# Substitutions in a minibinder against an ArnR1-like winged helix-turn-helix protein

The surface that this binder covers is mostly helical, with a stretch of hydrophobic side chains set among polar loops and charged residues. It belongs to an ArnR1-like winged helix-turn-helix domain-containing protein from Virgibacillus.

Target sequence: MKTGKEIKKQNNLNLIEVSILVNLRKHRGRLVTVDLISKNPEDQTLIHKYIDGLVKKEFVEKIGEDAYRLSVHGAKLELLQA

Starting minibinder, 71 residues: SPEEEFEAAFEYVRRVAERMLERGVDEEEVLEVAAELLRKGPGIGPDLAYILAAVILKDALVERAERERAQ

In silico complex, binder last:
């Protein structure tokens, strides 16, 4: 199980990006819009800011204009677990 | 920069979490306090702040365990 520092170093991710990925993992590969990840406007602003970078890094798939899910690569990351 | 401000806030919250753990505060309470500090300090919303706090708590627990082994 990896610490946040190890995840950042090994994958070139900041902690906001890690938090987005963990929230997407809660949806277990289902397609979601940003407002399903969070109803809070401040969170939505941050998600919009960083999520397309996660798509470019191939951790997230974007389907259509505004739906997202973890890619196979993103689902394999050893992120924080319960 | 915003990124530097986030990192500074994360380091501050991590240090608070470490001190609370050293004082024997329950991990669930440490998580709640860390999440609140992230919401009020850098203005991160509740859904992202909760996960960030969990990551920070994990880092604090590992750091504390490593210090205890070194002593």
């Amino acid at each position: 199980m990896k610490t946040g520092k190890e995840i950042k170093k090994q994958n070139n991710l900041n902690l906001i990006e890690v938090s987005i990925l963990v929230n997407l993992r809660k949806h277990r590969g289902r397609l979601v819009t940003v407002d399903l990840i969070s109803k809070n406007p401040e969170d939505q602003t941050l998600i919009h800011k960083y999520i397309d970078g996660l798509v470019k890094k191939e951790f997230v798939e974007k389907i259509g204009e505004d739906a997202y899910r973890l890619s196979v690569h993103g689902a394999k990351l050893e992120l924080l677990q319960a | 920069s915003p990124e530097e401000e986030f990192e500074a806030a994360f380091e501050y919250v991590r240090r608070v979490a470490e001190r609370m753990l050293e004082r024997g505060v329950d991990e669930e309470e440490v998580l709640e306090v860390a999440a609140e500090l992230l919401r009020k300090g850098p203005g991160i919303g509740p859904d992202l702040a909760y996960i960030l706090a969990a990551v920070i708590l994990k880092d604090a627990l590992v750091e504390r365990a490593e210090r205890e082994r070194a002593q």

The binder meets this surface with helix 1, helix 3 and the loop leading into helix 3. All structures and outcomes here are computed predictions, with no experiment behind them. Each mutant is compared with the reference, meaning the best design so far.

## R to D at position 14

With D in place of R14, the predicted interaction with the target is strengthened. In binder helix 1, R14 holds a positive charge near target K5, whereas D14 forms a salt bridge with that lysine. Turning repulsion into attraction probably explains the gain, and this mutant becomes the reference.

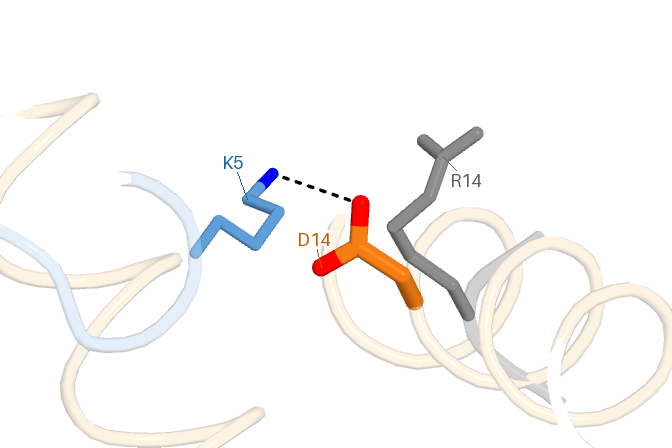
R to D at position 14 beside target K5, with the old side chain gray, the new one orange and target residues blue. These views use one predicted model apiece and draw its polar contacts as dashes; the text follows the consensus of the predictions, so the two can differ.

## D to Y at position 47

The Y47 mutant is predicted to bind far less strongly than the reference. Near the start of helix 3, D47 hydrogen-bonds to target S38 and has a backbone hydrogen bond with target D43. The mutant cannot be placed reliably, perhaps because a bulky ring suits this polar site poorly.

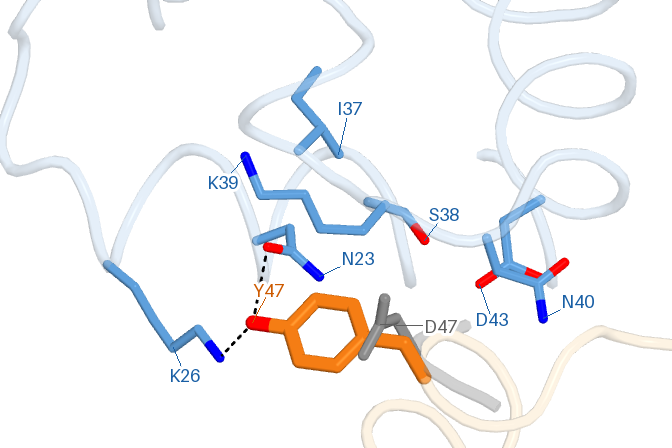
D to Y at position 47, with target S38, N40 and D43.

## F to M at position 10

The M10 mutant looks like a much worse binder in the prediction. F10, in helix 1, rests against target K5 and L15, while methionine keeps only L15. Binder E3, E7 and I44 also lose packing, suggesting that the disturbance spreads.

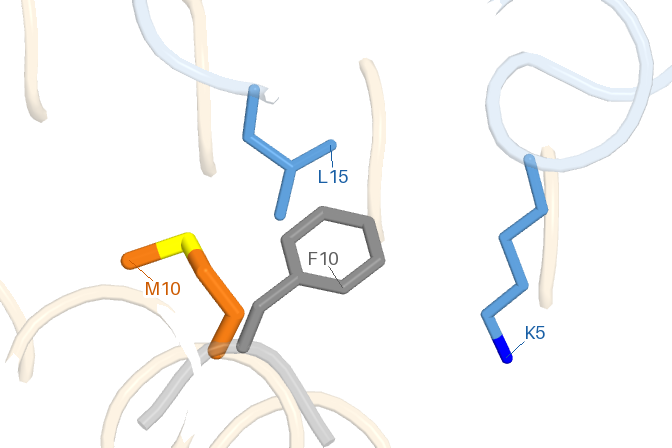
F to M at position 10, with target K5 and L15.

## L to R at position 48

With R48, the modelled interaction is greatly weakened. L48, in helix 3, nestles among target S19, D43, L46 and I47, and no convincing complex emerges for the mutant. Burying a charge in this partly hydrophobic pocket is probably costly.

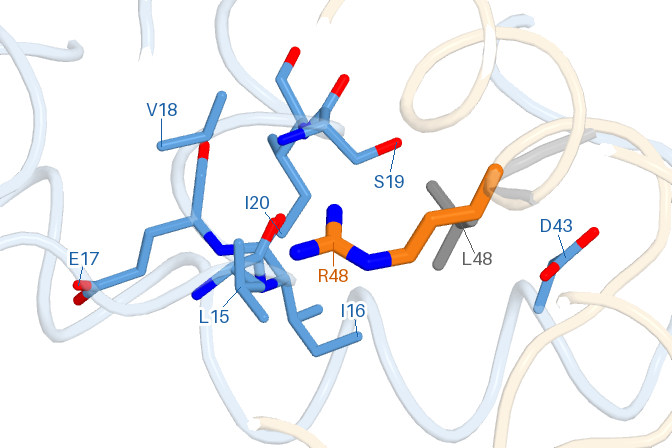
L to R at position 48, laid onto the reference pose, with target I16, S19, I20 and D43.

## L to T at position 52

The T52 mutant is expected to bind about as strongly as the reference. L52, in helix 3, touches target L15 and S19. Threonine keeps the L15 contact and hydrogen-bonds to S19, while packing elsewhere is both gained and lost. These changes seem to cancel, and L52 stays.

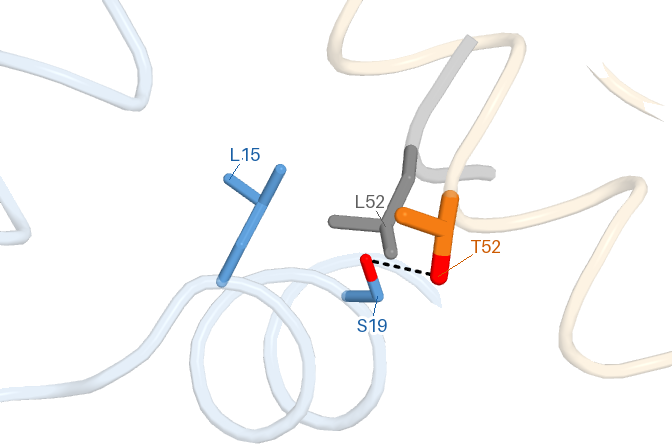
L to T at position 52, with target L15 and S19.

## D to N at position 59

As modelled, the N59 mutant looks like a far worse binder. D59, in helix 3, hydrogen-bonds to the backbone of target G4 and K5, but asparagine holds no lasting contact. These target residues begin a helix, where exposed NH groups generally favor a negative partner, so the lost charge may be responsible.

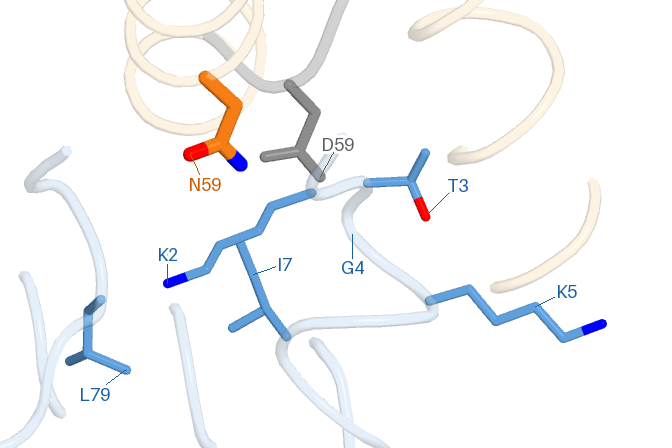
D to N at position 59, with target T3, G4 and K5.

## I to M at position 51

In the M51 mutant, the predicted interaction is strengthened. I51, in helix 3, touches target S19 and V22, whereas methionine lies along V22, N23 and K26. Its longer, flexible side chain seems to follow this target helix better. M51 joins D14 in the reference.

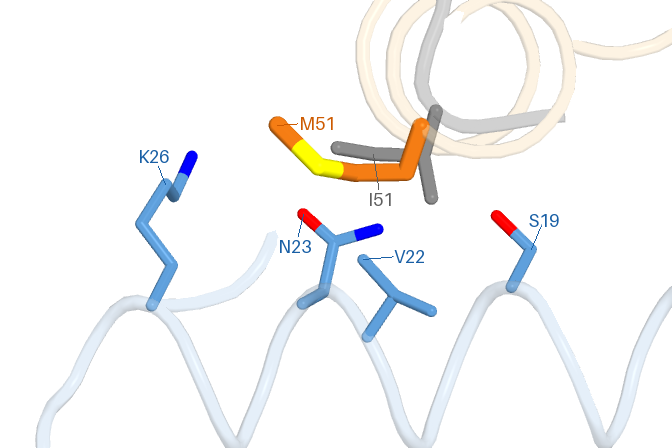
I to M at position 51, with target S19, V22, N23 and K26.

## L to K at position 48

The K48 mutant is computed to bind much less strongly than the reference. Leucine's neighbors include target I20, L46 and I47, and with lysine the binder finds no dependable placement. As with arginine, nearby target D43 apparently cannot compensate for putting a charge among them.

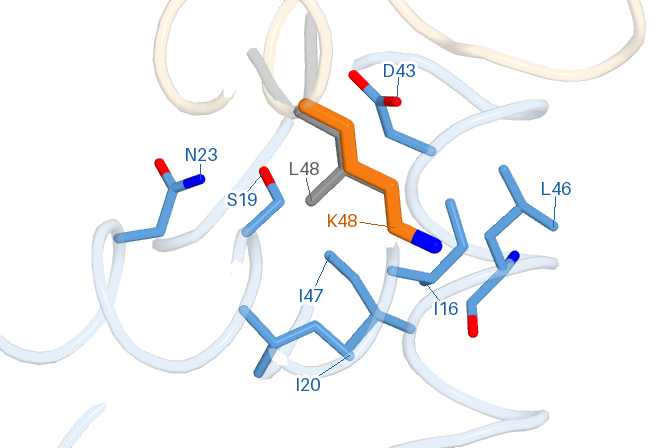
L to K at position 48, laid onto the reference pose, with target I20, D43, L46 and I47.

## E to Y at position 7

The Y7 mutant looks like a much poorer binder in the model. E7, in helix 1, forms a salt bridge with target K8 and leans on L15. Tyrosine keeps only the L15 contact, and binder E3 loses its hydrogen bond to target Y50. The missing charge pair is a likely cause.

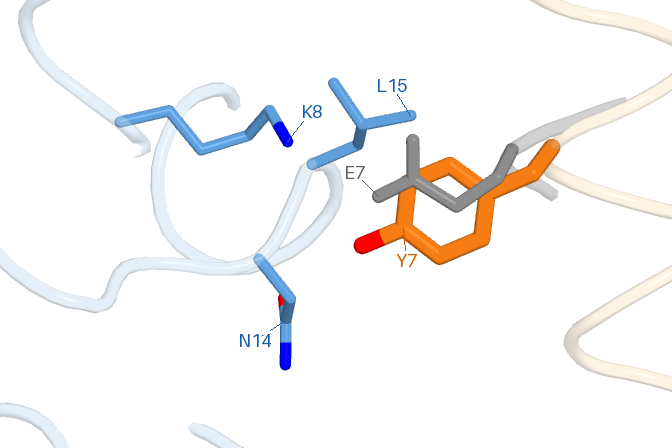
E to Y at position 7, with target K8, N14 and L15.

## D to N at position 47

With N47, the predicted interaction is sharply weakened. Asparagine removes the like-charge pairing of D47 with target D43 and could in principle still bond to target S38, yet no reliable complex results. The contacts do not explain this.

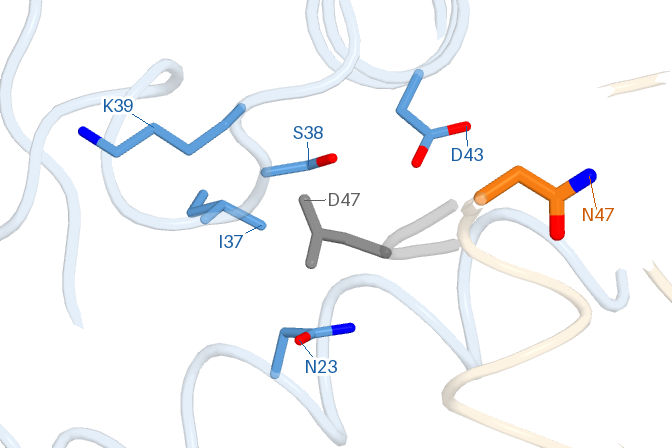
D to N at position 47, with target N23, S38 and D43.

## F to R at position 10

The R10 mutant is predicted to bind more strongly than the reference. Arginine keeps phenylalanine's contact with target L15 but replaces packing against target K5 with a nearby like charge, so the local contacts do not explain the gain. Shifts elsewhere may contribute, such as binder V55 reaching target V18. R10 is carried forward with D14 and M51.

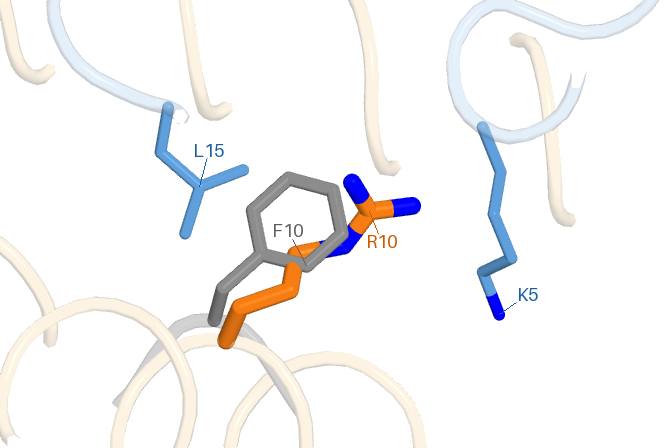
F to R at position 10, with target K5 and L15.

## L to M at position 48

In the prediction, the M48 mutant looks like a far worse binder. Methionine retains target D43 and L46 and adds I16, but loses I20, I47 and S19, including the backbone hydrogen bond with that serine. The pocket seems to select for shape as well as hydrophobicity.

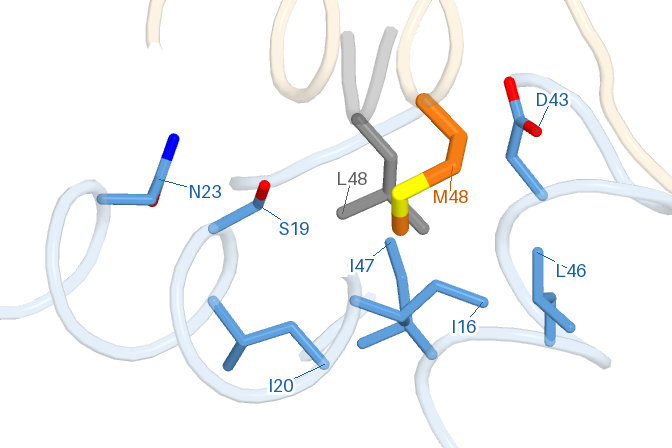
L to M at position 48, with target I16, S19, I20, D43, L46 and I47.

## G to H at position 45

With H45, the computed interaction is greatly weakened. G45 sits in the loop before helix 3 and makes a backbone hydrogen bond with target D43. The mutant has no trustworthy bound arrangement, possibly because a side chain crowds this close approach or strains the turn.

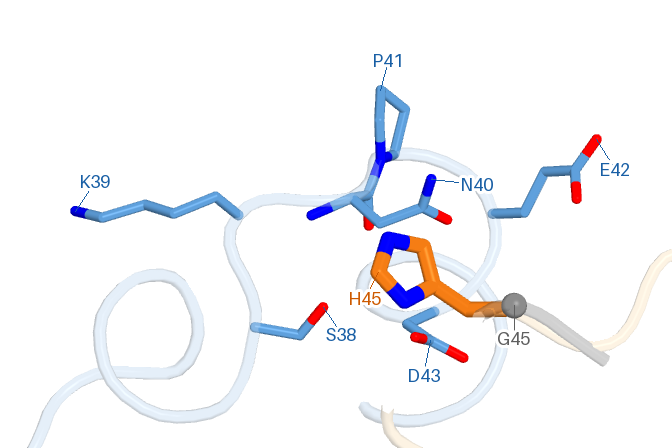
G to H at position 45, laid onto the reference pose, with target N40, E42 and D43.

## D to Q at position 59

The Q59 mutant is expected to bind far less strongly than the reference. Glutamine gives up aspartate's hydrogen bonds to the backbone of target G4 and K5 and merely grazes target L15. Like N59, this points to a need for the carboxylate.

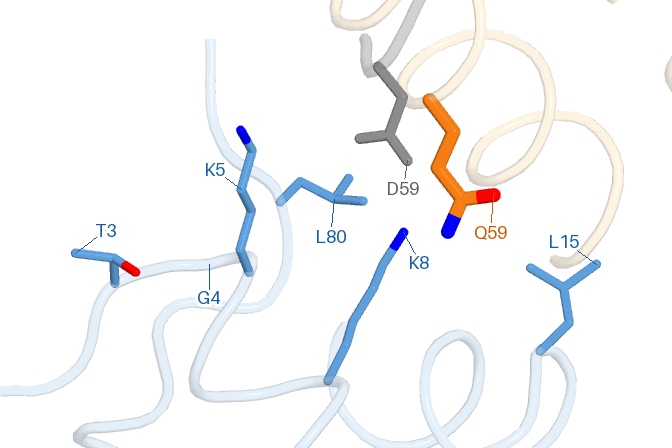
D to Q at position 59, with target T3, G4, K5 and L15.

## M to I at position 51

The I51 mutant looks like a much worse binder as modelled. M51 covers target V22, N23 and K26, and restoring isoleucine leaves the binder's placement uncertain. Isoleucine does support a complex alongside F10, so the benefit of R10 may depend on M51.

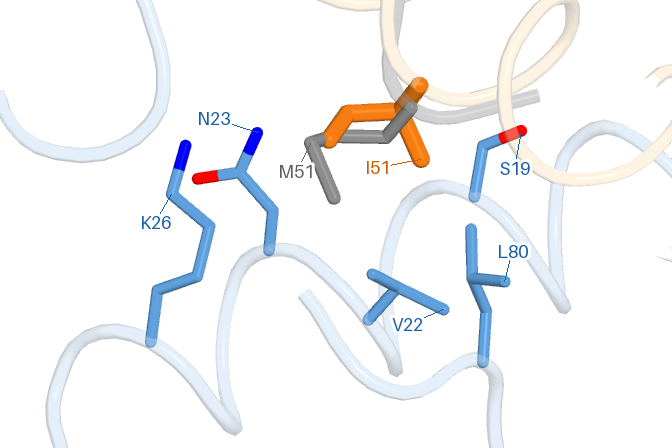
M to I at position 51, with target S19, V22, N23 and K26.

## L to H at position 48

In the H48 mutant, the predicted interaction is severely weakened. Leucine fits against target I20, L46 and I47, while histidine yields no credible complex. A flat, polar ring is probably a poor match for these aliphatic neighbors.

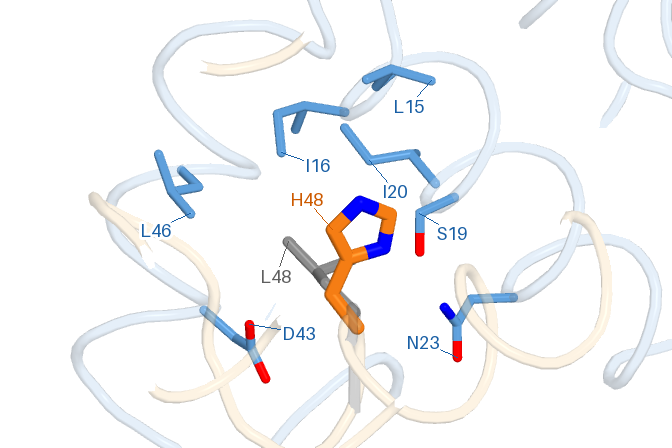
L to H at position 48, laid onto the reference pose, with target S19, I20, D43 and L46.

## D to N at position 59, alongside R10 and M51

In this background, the N59 mutant is predicted to bind far less strongly than the reference. D59 still holds the backbone of target G4 and K5, and with asparagine the binder cannot be positioned with confidence. The preference for aspartate appears to hold across backgrounds.

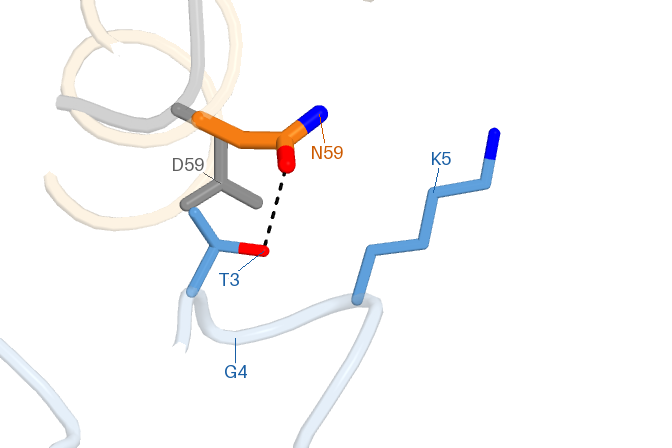
D to N at position 59, with target T3, G4 and K5.

## D to E at position 47

The E47 mutant looks like a far worse binder in the prediction. The substitution keeps the charge and lengthens the side chain by a carbon, yet gives no well-defined complex. Taken with Y47 and N47, this suggests that the site beside target S38 needs both the reach and the charge of aspartate.

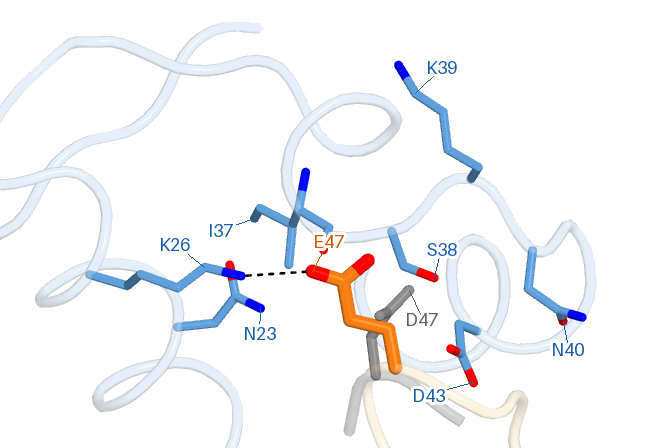
D to E at position 47, with target S38, N40 and D43.

## The overall best design

The best design carries F to R at position 10, R to D at position 14 and I to M at position 51. Its interface is modelled with confidence, and it is predicted to bind far better than the start.

Final sequence: SPEEEFEAAREYVDRVAERMLERGVDEEEVLEVAAELLRKGPGIGPDLAYMLAAVILKDALVERAERERAQ

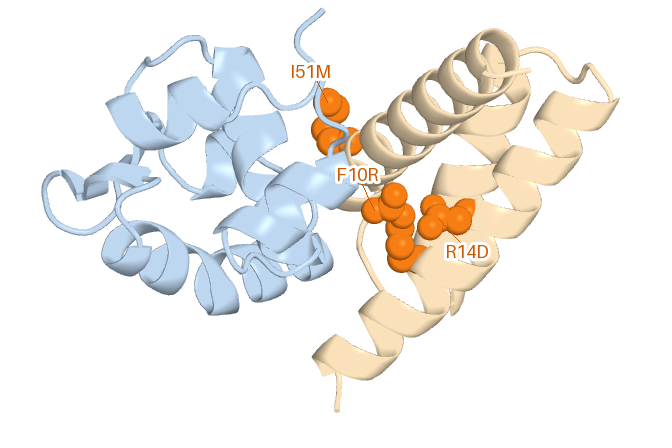
The whole final complex, with the target pale blue, the binder pale orange and the side chains that differ from the start as orange spheres.

## What this target wants from a binder

The predictions favor an interface built on helix 3 and its preceding loop. Binder G45 allows a close approach to target D43, D47 bonds to target S38, and L48 fills the pocket lined by target I20, L46 and I47. Further along, flexible M51 covers target V22, N23 and K26, and D59 meets the target backbone at G4 and K5. Position 52 accepts leucine or threonine.

On helix 1, the predictions favor acidic residues at positions 7 and 14, facing target K8 and K5. Arginine is favored at position 10, against target L15, at least when M51 is present.

They disfavor histidine at position 45, charged or differently shaped side chains at 48, neutral amides at 59 and arginine at 14. Even conservative substitutions, such as D to E or N at position 47 and L to M at position 48, carry a large predicted cost.